This site asks a binder to do two things at once. Much of the surface is greasy and aromatic, which rewards burying nonpolar side chains, but it also carries a negatively charged glutamate, an asparagine and exposed backbone groups that want polar or charged partners. The target is a ComF family protein from Flammeovirga, and the binder is a nanobody. All structures and binding effects described here are computed, not measured, and only experiments could confirm them.

Target sequence: MLTLSKVFNSICYTIFPPTCLHCEELLRSGEEYLYFSCYAELPLNNGSWISPQQNNIRDRLDQEVNMATSLFFYTSDNIVQSLIHHLKYKDLPKIGAWMVDHFVFPCDSIYSKSIDLITSIPLHPKKQKQRGYNQLDKFCERLSKRWDVQYDPEVLIRKKHSTSQTKKSKIERLKSLEGVFEINASKRKNIQKKHILIIDDVITTGSTIKSVTYLLKEGGVNDVSILSMSVVF

Starting nanobody: QVQLQESGGGLVQAGGSLRLSCAASGSNFEYLPAGWYRQAPGKQREFVAISYFEHEPYAGSVKGRFTISRDNAKNTVYLQMNSLEPEDTAVYYCNVRDGLSRYWGQGTQVTVSA

Numbering runs sequentially along each chain as shown, so it won't match standard antibody schemes. In the starting model, the binder's Pro33 and Tyr52 sat against target Leu44, its Phe53 met target Trp49, Phe105 and Pro106, and its Leu100 lay against target Phe73 and Phe233. Its Arg97 and Arg102 both engaged target Glu41. This was the first reference.

The first design carried Ala59Ile, in the binder's CDR2. Predicted binding was about unchanged, so the reference stayed as it was. Ala59 had rested against target Phe36, while Ile59 made only marginal contact with it. The extra greasy bulk probably found little surface to cover.

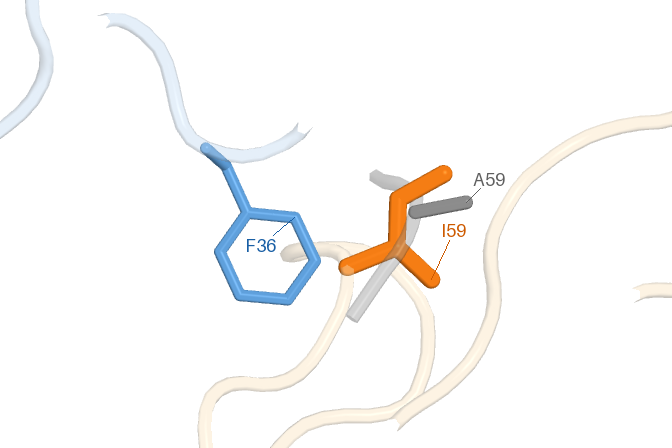
Close-up of Ala59Ile beside target Phe36, with the old side chain gray, the new one orange and the target blue. The close-ups each come from a single predicted structure, whose polar contacts are dashed; the text goes by what most predictions agree on, which may be fewer bonds.

Next came Arg97Glu, in CDR3. Predicted binding was greatly reduced, and the reference was kept. Arg97 had lain against target Glu41 and hydrogen-bonded through its side chain to the backbone of target Ala40, Glu41 and Leu42. The model could not place Glu97 reliably. A likely reason is charge: the mutation puts a negative side chain where a positive one had faced a glutamate.

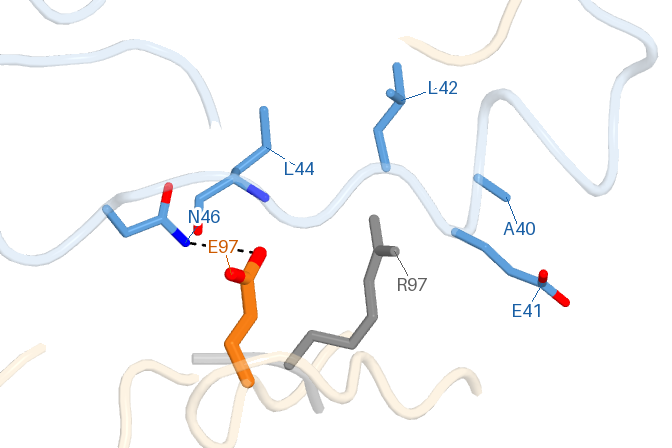
Close-up of Arg97Glu with target Ala40, Glu41, Leu42, Leu44 and Asn46.

Pro33Ile, in CDR1, was the next mutation. It ranked higher than the reference and replaced it. Both Pro33 and Ile33 touched target Leu44, and the binder's Ile50 gained contact with target Tyr39. Yet Phe53 lost target Trp49, and Arg97 lost its bonds to the backbone of Ala40 and Leu42. The contact list therefore doesn't account for the gain; a larger nonpolar side chain beside a leucine may be part of it.

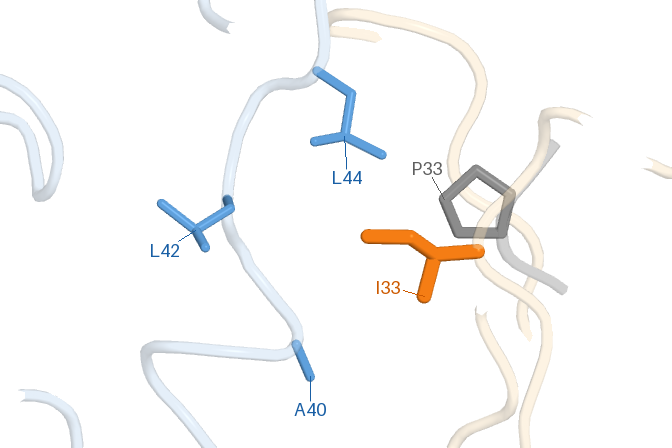
Close-up of Pro33Ile with target Ala40, Leu42 and Leu44.

Arg97Lys was then tried on the Ile33 reference. The predicted effect was close to nil, and the reference did not change. Arg97 had touched target Glu41 and bonded to its backbone; Lys97 gave up that bond but formed a salt bridge with the same residue. Keeping the positive charge probably explains why so little was lost.

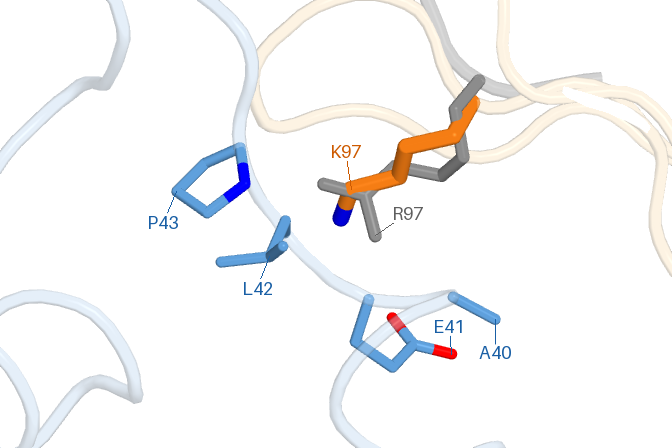
Close-up of Arg97Lys with target Ala40, Glu41, Leu42 and Pro43.

The following design combined Tyr31Gly + Tyr52Arg + Leu100Glu. Predicted affinity fell sharply, and the reference stayed. Tyr31 had covered target Trp49, Ile50 and Pro106, Tyr52 had met Leu44 and Phe103, and Leu100 had met Phe73 and Phe233. None of the three replacements could be placed with confidence. Swapping two aromatics and a leucine for glycine and charged groups plausibly strips out the greasy contacts, but the share of each mutation is unknown.

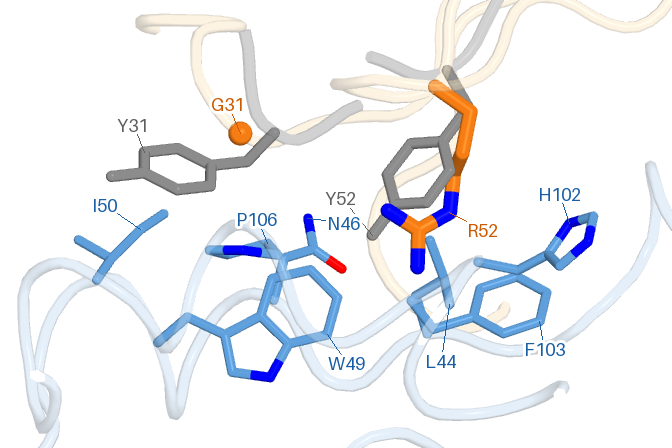
Close-up of Tyr52Arg and Tyr31Gly with target Leu44, Asn46, Trp49, Ile50, His102, Phe103 and Pro106.

Leu100Met, in CDR3, was tested alone. It ranked level with the reference, which was retained. Leu100 had touched target Phe73 and Phe233, whereas Met100 kept only Phe73. Both side chains are nonpolar and similar in size, which may be why the swap was tolerated.

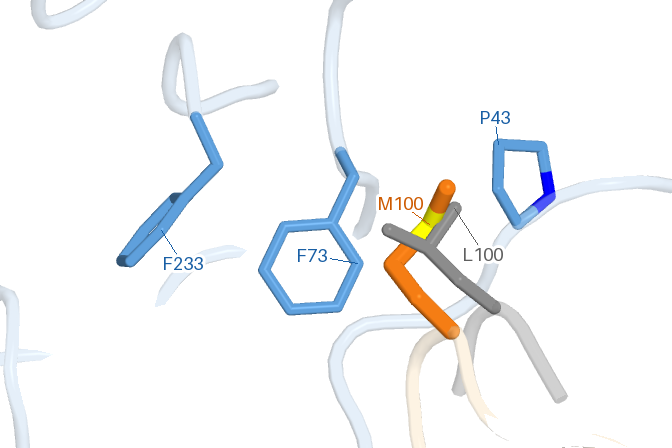
Close-up of Leu100Met with target Pro43, Phe73 and Phe233.

Pro57Tyr + Arg97Lys came next. Predicted binding improved, and this pair became the new reference. In CDR2, Pro57 had touched target Phe36; Tyr57 instead reached Glu31 and Tyr39. Lys97 again made its salt bridge with Glu41, and the binder's Arg102 gained a bond to the backbone of Ala40. Since Arg97Lys alone had made no real difference on the same reference, the gain seems to depend on Tyr57, at least with Lys97 present. A broad aromatic ring can cover more surface than proline.

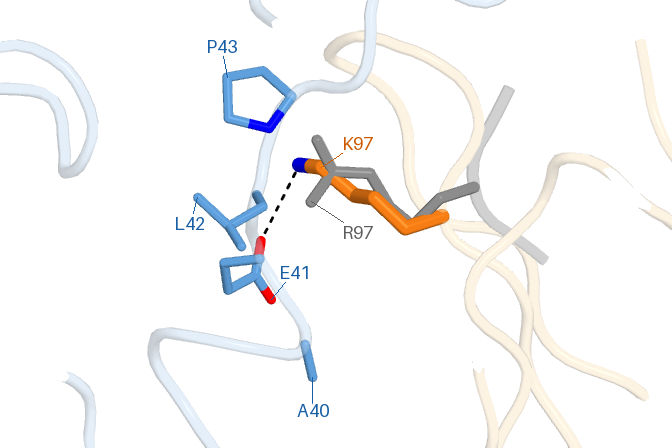
Close-up of Arg97Lys with target Ala40, Glu41, Leu42 and Pro43.

Another triple followed: Asn28Phe + Tyr58Ser + Asp98Tyr. It was predicted to bind better than the reference and took its place. Phe28 stayed against target Ile50, as Asn28 had. Ser58 formed a backbone hydrogen bond to target Arg28, where Tyr58 had made only slight contact. Asp98 had hydrogen-bonded to target Asn46; Tyr98 lay against Asn46 and Ile50 instead. Elsewhere, the binder's Tyr31 gained a backbone bond to Asn46 and contact with Phe105. More aromatic surface near Ile50 may have helped, but the three mutations can't be credited separately.

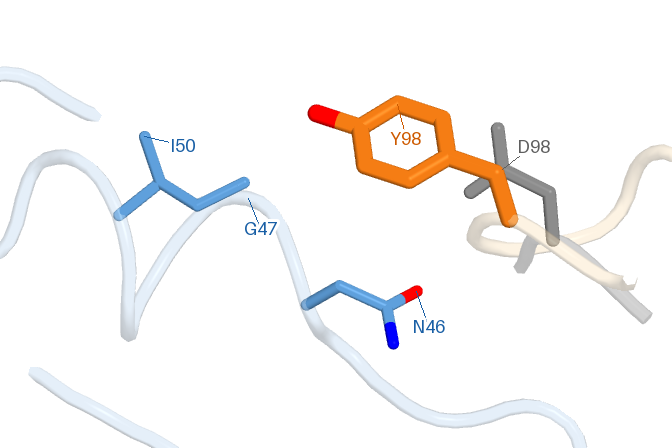
Close-up of Asp98Tyr with target Asn46, Gly47 and Ile50.

With that reference in place, Ser58Glu + Ala59Glu was tried in CDR2. Predicted binding was essentially unchanged, and the reference stood. Glu58 kept the backbone bond to target Arg28, and Glu59, like Ala59, only grazed Arg28 and Phe36. The added negative charges near an arginine brought no visible benefit, perhaps because these side chains make so little contact.

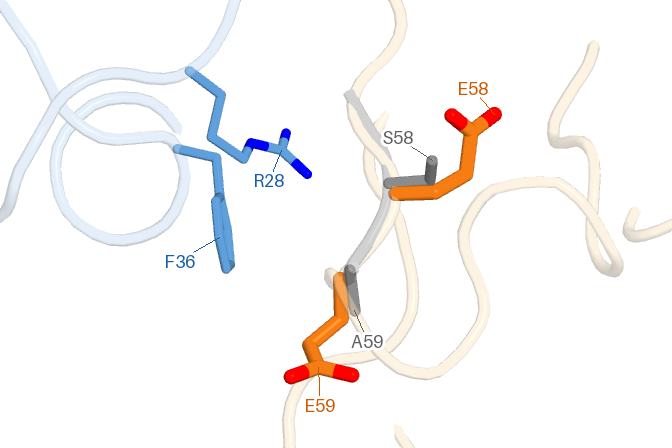
Close-up of Ser58Glu and Ala59Glu with target Arg28 and Phe36.

His55Ser, also in CDR2, was next. It too ranked about even, so nothing was carried forward. His55 had rested on target His102; Ser55 touched Tyr39 and hydrogen-bonded to Tyr39 and His102. The new polar contacts probably offset the loss of the larger ring.

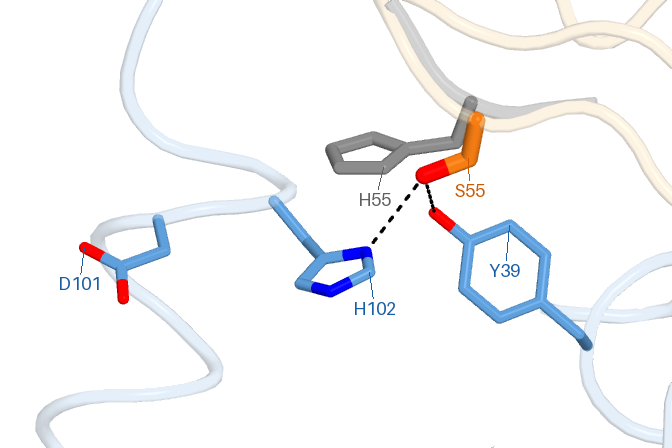
Close-up of His55Ser with target Tyr39, Asp101 and His102.

Tyr57Lys then replaced the aromatic at position 57. This mutation was expected to hurt binding, and the reference remained. Tyr57 had touched target Glu31, Phe36 and Tyr39; Lys57 kept the last two but not Glu31. The binder's Tyr31 also lost Phe105, and Arg102 lost its bond to the backbone of Ala40. Lysine is probably a poorer match than tyrosine for aromatic neighbors.

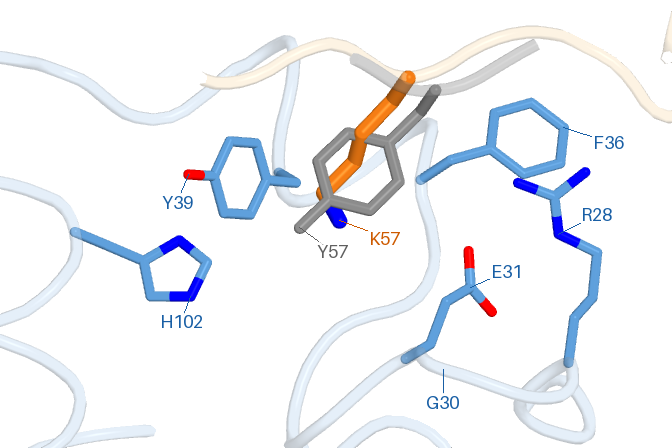
Close-up of Tyr57Lys with target Arg28, Gly30, Glu31, Phe36, Tyr39 and His102.

Two CDR1 mutations were paired next, Phe28Gln + Ile33Val. The predicted effect was strongly negative, and the reference was kept. Gln28 still touched target Ile50, but Val33 held only Leu44, where Ile33 had also met Ala40. Away from these positions, Lys97 lost its contact with Glu41, and Ser58 its backbone bond to Arg28. Both replacements cut nonpolar surface, a plausible cause, though the pair can't be separated.

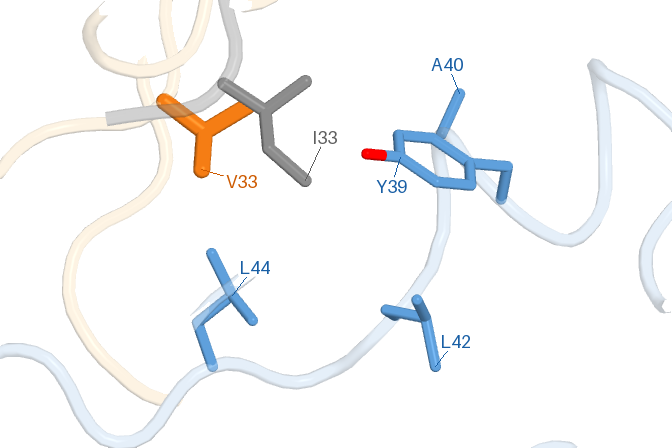
Close-up of Ile33Val with target Tyr39, Ala40, Leu42 and Leu44.

The next design held Glu30Phe + Tyr31Phe + Phe53Leu. It ranked lower, leaving the reference in place. Phe30 gained contact with target Phe105, and Leu53 kept it. Phe31 retained the backbone bond to Asn46 and contact with Trp49, Ile50 and Pro106, but lost Phe105. Ile33 lost Ala40, and Tyr52 lost Phe105. These shifts are modest, and they don't show which mutation did the damage.

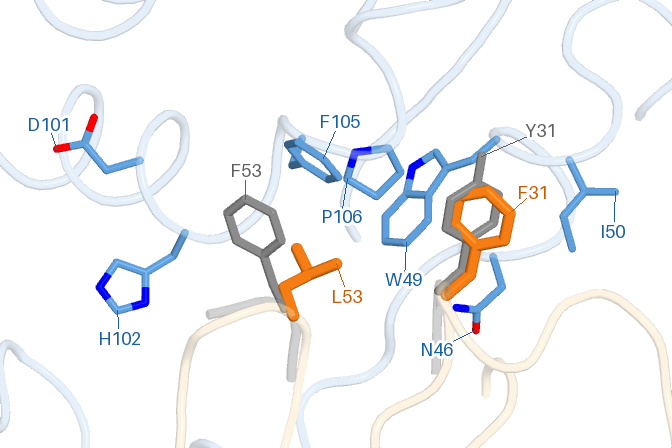
Close-up of Tyr31Phe and Phe53Leu with target Asn46, Trp49, Ile50, Asp101, His102, Phe105 and Pro106.

Last came Tyr31Trp + His55Pro. Predicted affinity fell, and the reference was not replaced. Trp31 kept everything Tyr31 had except contact with target Phe105, while Pro55 had no lasting contact with the target. The whole binder shifted in the model, and Ile33 lost Ala40. The larger ring at 31 may fit less well, but proline at 55 could equally be responsible.

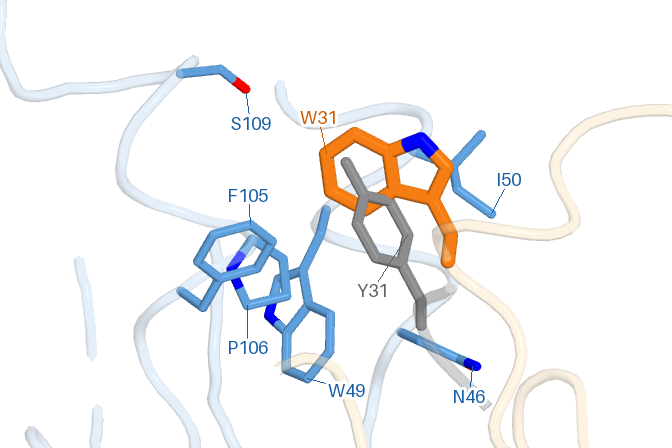
Close-up of Tyr31Trp with target Asn46, Trp49, Ile50, Phe105, Pro106 and Ser109.

The best design overall is therefore the one with Asn28Phe + Pro33Ile + Pro57Tyr + Tyr58Ser + Arg97Lys + Asp98Tyr, predicted to bind far better than the starting nanobody.

Final nanobody: QVQLQESGGGLVQAGGSLRLSCAASGSFFEYLIAGWYRQAPGKQREFVAISYFEHEYSAGSVKGRFTISRDNAKNTVYLQMNSLEPEDTAVYYCNVKYGLSRYWGQGTQVTVSA

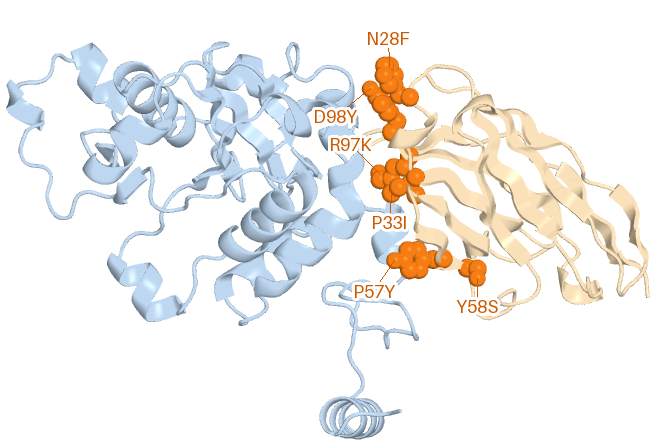
The whole final complex, with the target pale blue, the binder pale orange and the side chains that differ from the start as orange spheres.

For this target, the predictions favor a binder that joins a nonpolar, aromatic surface to a positive charge at target Glu41. Position 97 should stay positive: arginine and lysine ranked alike, and glutamate was much worse. Position 57 favors tyrosine over lysine, and over proline when Lys97 is present. At position 33, isoleucine beat proline; valine appeared only in a losing pair. Leucine or methionine suits position 100 beside target Phe73, while glutamate there was tried only within a failed triple. Tyrosine looks the safest choice at 31, since glycine, phenylalanine and tryptophan all appeared in designs that ranked lower, though never alone. Phe28, Ser58 and Tyr98 are worth keeping together, as their separate effects are unknown. Positions 58 and 59 seem to matter less: glutamate at both changed little, as did isoleucine at 59. Position 55 accepted serine, but proline there remains suspect. Above all, avoid a negative charge facing Glu41, and be wary of trading greasy contacts for polar or charged groups.